Researcher: The target is Glycopeptide, from Basidiomycota, possibly a single domain of it: MYTLAFIFTLLFATVSFAGTHQVVFNSNCPTSYLQIPGHGNYKPGTYTFNGDVSAAIASAGPSCSVDGNNCASVEFTLNSAGTSTGDITLIPPHKSTSQVNFHMTPGGSGASCNDQNCGKDNAFYQPTDYSAQRYESSPDSGIVINFTC

The starting design is a 92-residue minibinder: SNEEEAREVFKRILKLATRIVRSVYFGQLDEAEELAEELLDALDEYEALGGPEDYIEEIRDYAEAVLDALDTDDIELRREAVLELLSAVHAQ

Predicted structure:
């Protein structure tokens, strides 16, 4: 008896969605960290993930911590089932110490922040600055992040 | 319009879920609890603006699971709960 499951035939015979997510993290800064909850910490490079990349940050500057203290961070989530997001954050203890830009793939939505005054359309200064958040709908979403010191 | 307001609330829901995950991973459990309560309030607002009922109820269930996990000493349970919440929030 699987008709409930049949709604659930929809639910029971779920489509498995195997998205591939590329993270390109470029930096010439003395300290550079990519932190991905559940996966670990990485240095600049190009990485491919076969599962969701959740609540990640990339941070770089003259003297960053792995958590992005004392520098700007790019926060992002790459999700295969729906909406992916990315943003630049300057919410303390983050602060501008480098030039940073990112864009999401394949859609190209991104932002650039080259000093502490790049504006609320480009960076979070407070948790409610949602105009700075970018979106990507592709199940194979990615992000290209560039820091320059 | 209600549709524009609903989209703005959805943006807030996305950000709150991300903040909850990071708060748990960095050991800020009081903040994670406060943010989960804010998320439940945002879901109520989203519902009042005509947001998708099935989605909202599902995210409520995940948010309550996070609150339950925050009441335990089980680090891995807390981490799993917040990642499941974030995945569900983004699945729309």
């Amino acid at each position: 008896m699987y008709t409930l499951a049949f709604i659930f035939t929809l639910l029971f015979a779920t489509v498995s969605f195997a998205g591939t997510h590329q993270v390109v993290f470029n930096s010439n800064c003395p300290t550079s960290y990519l932190q991905i909850p559940g996966h670990g910490n990485y240095k600049p490079g190009t990485y491919t993930f076969n599962g969701d990349v959740s609540a990640a940050i990339a941070s770089a500057g003259p003297s960053c911590s792995v958590d992005g203290n004392n520098c700007a961070s790019v926060e992002f989530t790459l999700n295969s089932a729906g909406t992916s997001t990315g943003d630049i954050t300057l919410i303390p203890p983050h602060k501008s110490t480098s030039q940073v830009n990112f864009h999401m793939t394949p859609g190209g939505s991104g932002a650039s922040c080259n000093d502490q005054n790049c504006g609320k359309d480009n960076a979070f200064y407070q948790p409610t600055d949602y105009s700075a958040q970018r979106y990507e709908s592709s199940p194979d979403s990615g992000i290209v992040i560039n820091f320059t010191c | 319009s209600n549709e524009e307001e609903a989209r703005e609330v959805f943006k807030r829901i996305l950000k709150l879920a991300t903040r909850i995950v990071r708060s748990v991973y960095f050991g800020q459990l009081d903040e994670a609890e406060e943010l989960a309560e804010e998320l439940l309030d945002a879901l109520d607002e989203y519902e009042a603006l005509g947001g998708p009922e099935d989605y909202i109820e599902e995210i409520r269930d995940y948010a309550e699971a996070v609150l339950d996990a925050l009441d335990t000493d089980d680090i891995e349970l807390r981490r799993e709960a917040v990642l499941e919440l974030l995945s569900a929030v983004h699945a729309q």

What does the site look like?

Modeller: All structures and binding outcomes here are computed from models of the complex, and none is measured. Binder helices 1 and 4 lie against a surface made mostly of strands and loops. On helix 1, K15 forms salt bridges with target E75 and D87, L14 rests against target Y135, and T18 and V21 cover target A55. On helix 4, L86 meets target S54 and A55, while H90 sits among target T77, N79 and T85 and hydrogen-bonds to target T83.

Researcher: What does R22L do in binder helix 1?

Modeller: It is predicted to strengthen binding greatly, and this variant becomes the running best. The arginine hydrogen-bonds to target Q35 and the backbone of A55, and touches I57. Leucine gives up those bonds and nestles against target A55, I57 and E75. A compact hydrophobic side chain probably suits the alanine and isoleucine patch better, even though some contacts disappear elsewhere, including the hydrogen bond from binder S87 to target D52.

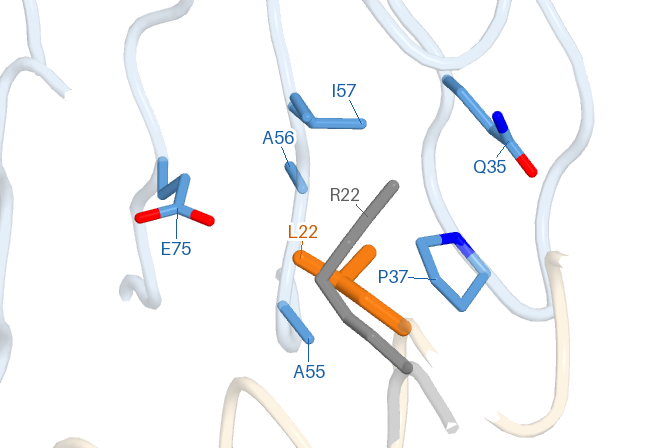
R22L is shown near target Q35, A55, I57 and E75, with the old side chain gray, the new one orange and target residues blue. The close-ups each come from a single predicted structure, whose polar contacts are dashed; the text follows the consensus of the predictions, so the two can differ.

Researcher: With L22 carried forward, what about Y62K in helix 3?

Modeller: That substitution is predicted to be neutral, so Y62 stays. Neither tyrosine nor lysine keeps a lasting contact with the target, which may be why the change in chemistry matters so little.

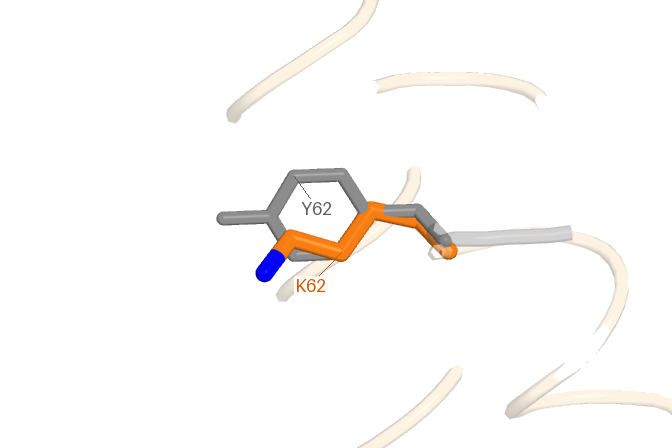
Y62K is shown with no target residue close enough to be drawn.

Researcher: How does L14I fare in helix 1?

Modeller: Computed binding goes down sharply, and L14 is kept. Leucine lies against target Y135, whereas isoleucine meets target T85 instead, and binder T18 loses touch with target A55. Isoleucine branches closer to the backbone, so it may have the wrong shape to reach the aromatic ring despite being similarly hydrophobic.

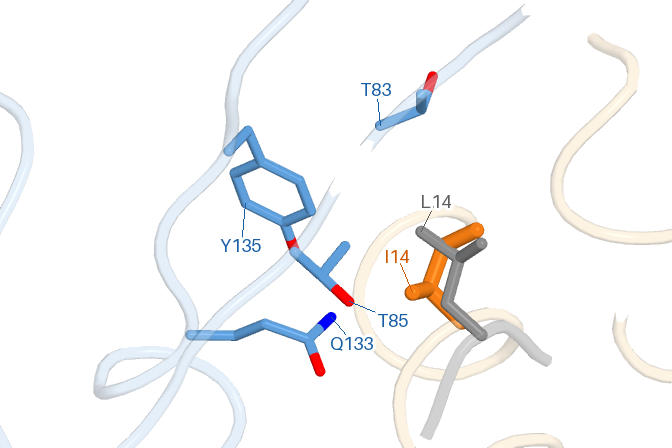
L14I is shown with target T83, T85, Q133 and Y135.

Researcher: And V21E, further along that helix?

Modeller: It is predicted to be strongly deleterious and is dropped. In the running best, valine touches target P37 and A55. The glutamate variant cannot be placed reliably on the target, so its contacts are unknown, but burying a charge against these nonpolar residues would plausibly be costly.

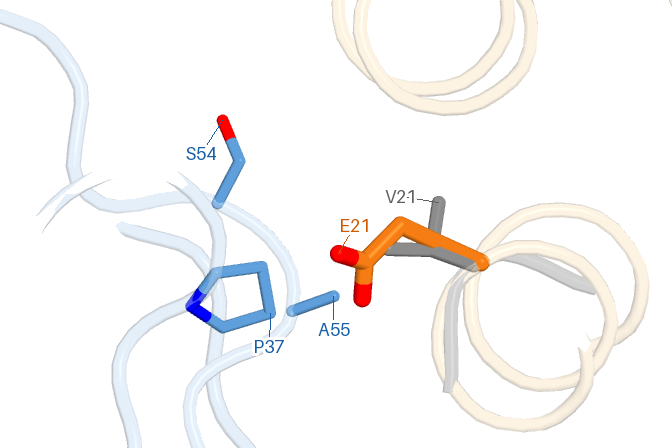
V21E is laid onto the earlier design's pose beside target P37, S54 and A55.

Researcher: What happens with A91F, at the end of helix 4?

Modeller: The variant is predicted to bind far more weakly, so A91 remains. Alanine only grazes target loop residues N79, A81 and G82. With phenylalanine, no dependable binding arrangement emerges. The loop may leave too little room for a ring.

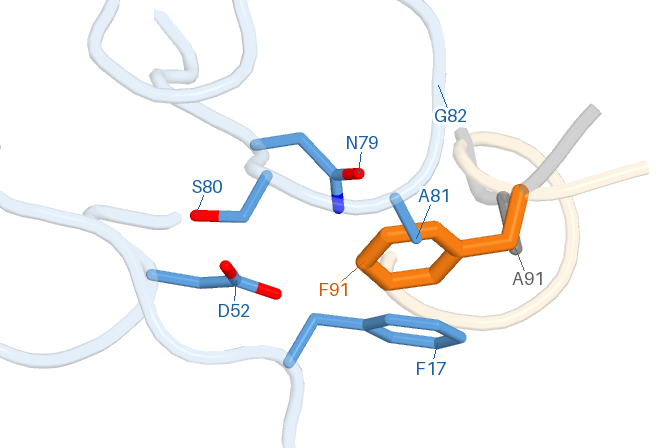
A91F is laid onto the earlier design's pose near target N79, S80, A81 and G82.

Researcher: What about L86K, also in helix 4?

Modeller: It is expected to reduce affinity substantially and is not kept. Leucine contacts target S54 and T77, while lysine retains only T77, and binder H90 loses its packing against target T85. One possible cost is a long, charged side chain in a spot where it finds no acidic partner.

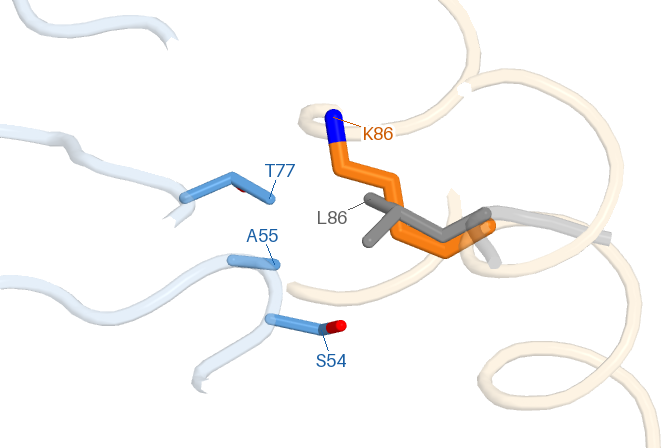
L86K is shown with target S54, A55 and T77.

Researcher: How does Q92M affect the binder's tail?

Modeller: It is predicted to weaken binding, so Q92 stays. The backbone of the glutamine hydrogen-bonds to target T83, while methionine holds no persistent contact. Since the lost bond comes from the backbone, the side chain may act indirectly, by influencing where the tail lies.

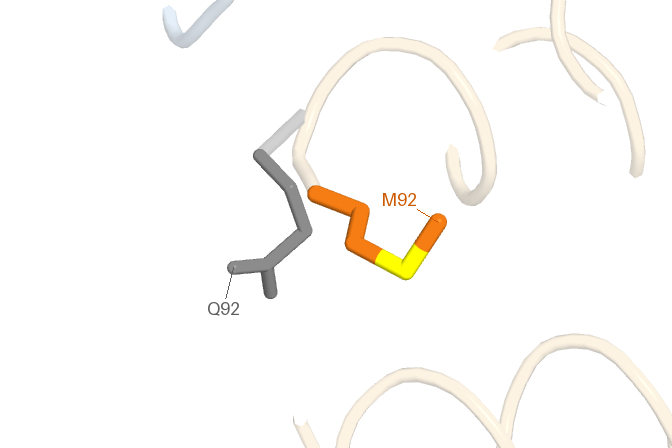
Q92M is shown with no target residue near enough to appear.

Researcher: What does K15R do in helix 1?

Modeller: Computed binding goes down, and K15 is retained. Both side chains form salt bridges with target E75 and D87 and lie against F124 and Y130, and arginine also reaches target Q133. The contacts therefore do not explain the decline. Keeping a charge and adding a contact need not improve the fit.

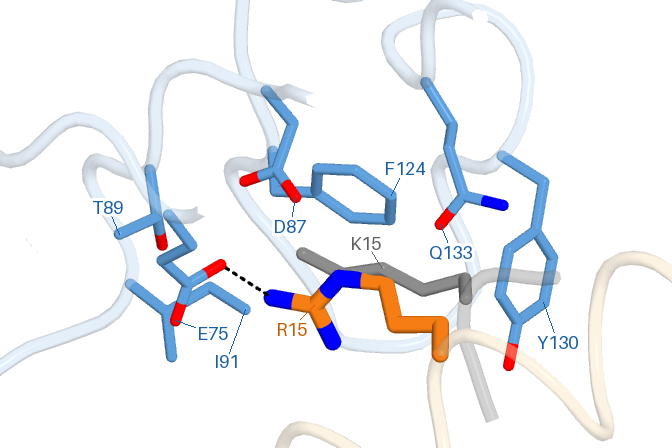
K15R is shown among target E75, D87, F124, Y130 and Q133.

Researcher: And H90A, in helix 4?

Modeller: That is predicted to weaken binding severely, and it is set aside. Alanine preserves the hydrogen bond between its backbone and that of target T83. It loses histidine's side-chain bond to the same backbone, along with the packing against target T77, N79 and T85. Binder K11 also parts from target Y130. The histidine ring appears to supply much of the hold here.

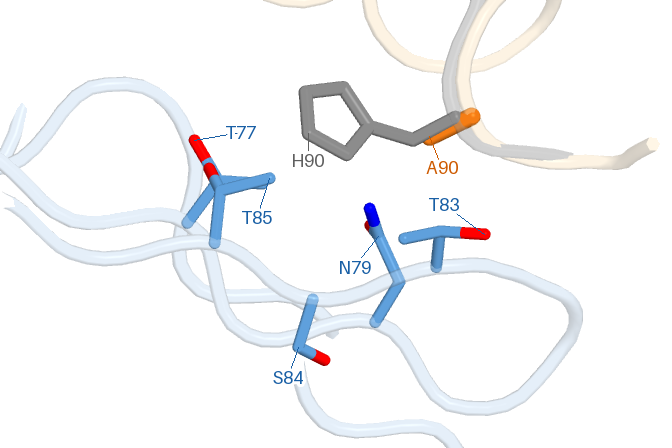
H90A is shown with target T77, N79, T83 and T85.

Researcher: How does H90L compare with the running best?

Modeller: It is also predicted to bind far more weakly, so H90 stays. Leucine touches target T77 and N79, and its backbone hydrogen-bonds to N79, but the bonds to target T83 and the contact with T85 are gone. Binder L14 loses target Y135 as well. Hydrophobic bulk seems a poor replacement for a flat ring that can both pack and hydrogen-bond among polar residues.

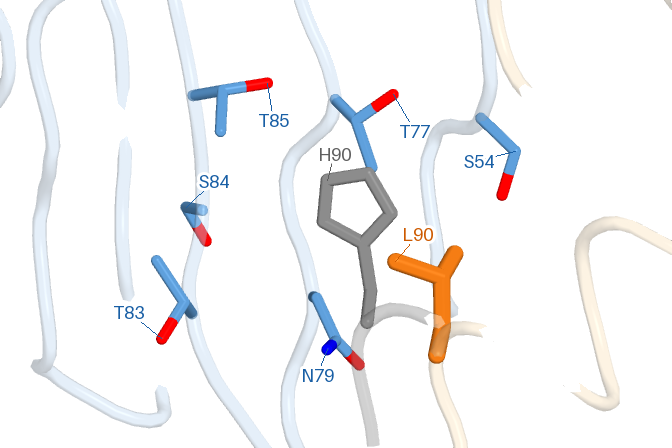
H90L is shown with target S54, T77, N79, T83 and T85.

Researcher: What about L14H, back in helix 1?

Modeller: It is predicted to be highly deleterious and is discarded. Leucine rests on target Y135, whereas the histidine variant has no trustworthy placement from which to read contacts. Together with L14I, this suggests that both leucine's shape and its nonpolar character matter.

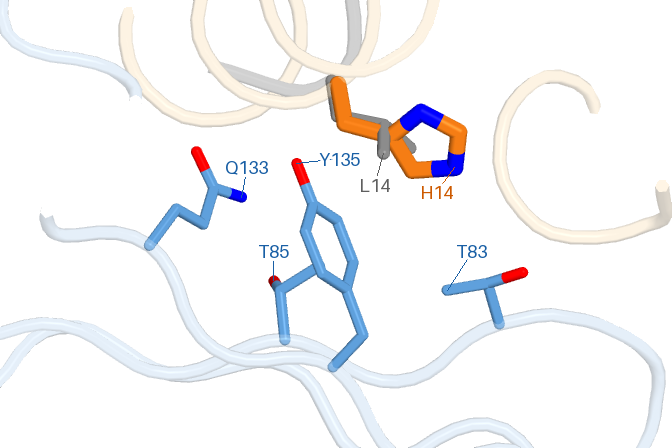
L14H is shown with target T83, T85, Q133 and Y135.

Researcher: What does the neighbouring substitution I13M do?

Modeller: It is expected to enhance affinity, and M13 joins L22 in the running best. Neither isoleucine nor methionine stays in contact with the target. Elsewhere, binder L14 gains target T85 and binder L86 gains target A55, while binder K11 loses target Y130. The effect may be indirect, perhaps through a small shift in how the helices settle.

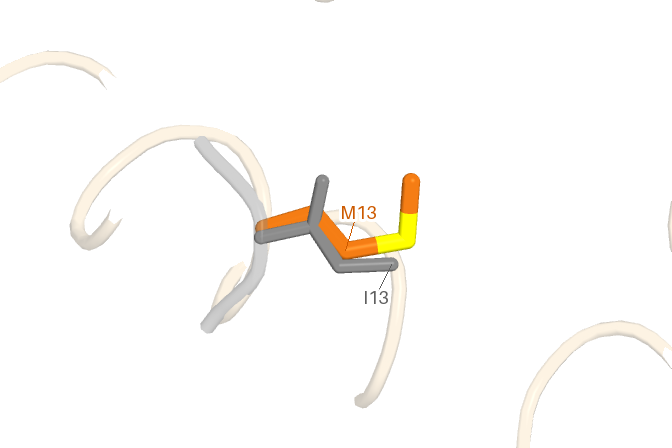
I13M is shown with no target residue within drawing range.

Researcher: On that background, how does V21W fare?

Modeller: Computed binding goes down steeply, and V21 is kept. Valine fits against target P37 and A55, while the tryptophan variant yields no reliable pose. As both a charged and a bulky replacement fare poorly, the space probably suits a small nonpolar residue.

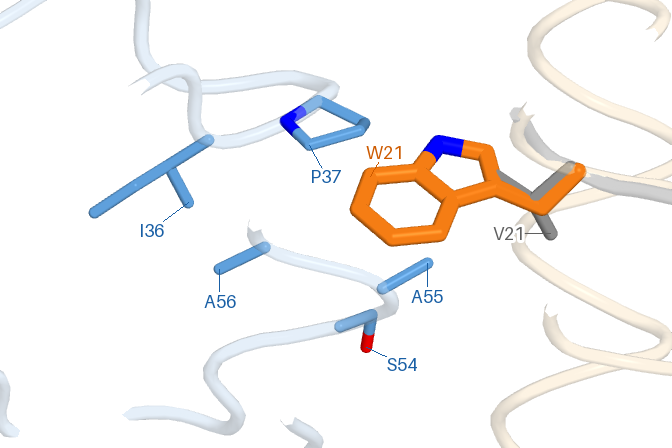
V21W is laid onto the earlier design's pose near target I36, P37, S54 and A55.

Researcher: And R78F, in helix 4?

Modeller: Predicted binding is essentially unchanged, so R78 remains. Neither side chain engages the target in a sustained way, and the added ring presumably has no target surface to cover.

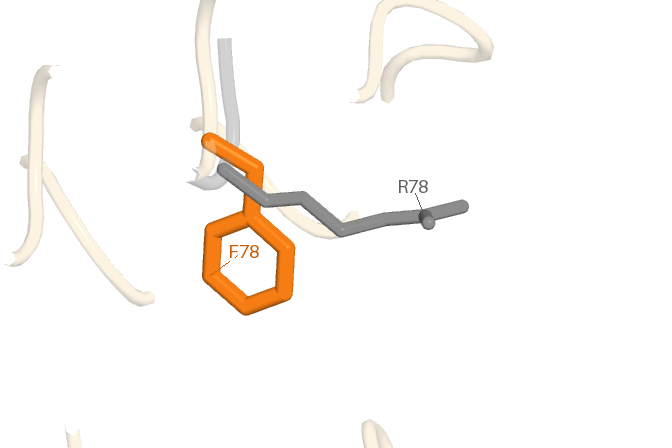
R78F is shown with no target residue close enough to include.

Researcher: What happens with L86S, in the same helix?

Modeller: It is predicted to be beneficial and enters the running best. Leucine now contacts target S54, A55 and T77, whereas serine only brushes S54 and T77. Binder S87, however, gains a hydrogen bond to target D52 and another from its backbone to target N79, and binder T18 reaches target E75. Binder H90 gives up its side-chain bond to the target T83 backbone and its packing against T85. A small residue may let helix 4 settle in a way that the longer leucine and lysine do not.

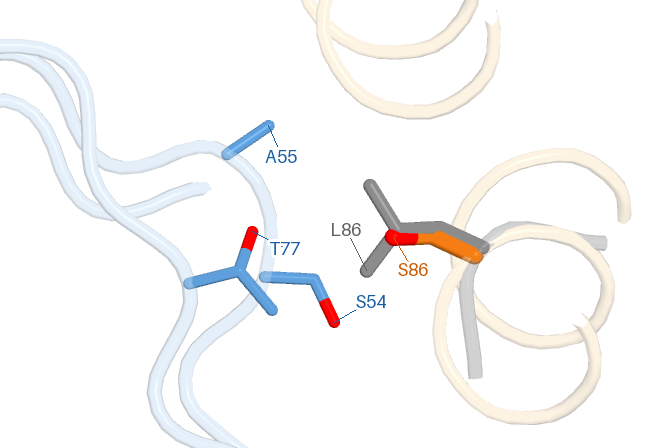
L86S is shown with target S54, A55 and T77.

Researcher: Which design is best overall?

Modeller: The variant carrying R22L, I13M and L86S, which is predicted to bind far more tightly than the start and has a confidently modelled interface: SNEEEAREVFKRMLKLATRIVLSVYFGQLDEAEELAEELLDALDEYEALGGPEDYIEEIRDYAEAVLDALDTDDIELRREAVLELSSAVHAQ

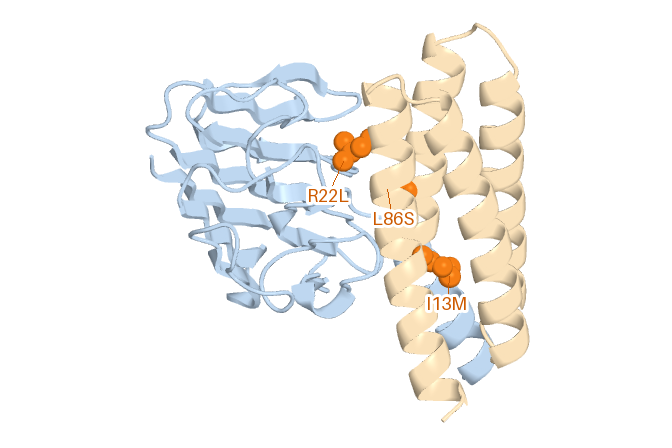
The whole final complex is shown with the target pale blue, the binder pale orange and the side chains that differ from the start as orange spheres.

Researcher: What does this target want from a binder?

Modeller: On binder helix 1, the predictions favor lysine at 15, paired with target E75 and D87, and nonpolar residues of particular shapes around it. These are leucine at 14 against target Y135, valine at 21 against target P37 and A55, and leucine at 22 against target A55 and I57. Methionine is preferred to isoleucine at 13, apparently indirectly.

On helix 4 and the tail, they favor histidine at 90 for packing and hydrogen bonding around target T77, N79, T83 and T85, with a small serine at 86, alanine at 91 and glutamine at 92. The substitutions at 62 and 78, outside the interface, make little difference.

The predictions argue against glutamate or tryptophan at 21, lysine at 86, phenylalanine at 91, methionine at 92 and aliphatic replacements for H90. Histidine at 14 is also disfavored, and even the conservative L14I and K15R are expected to reduce affinity, so side-chain shape appears to matter alongside chemical class.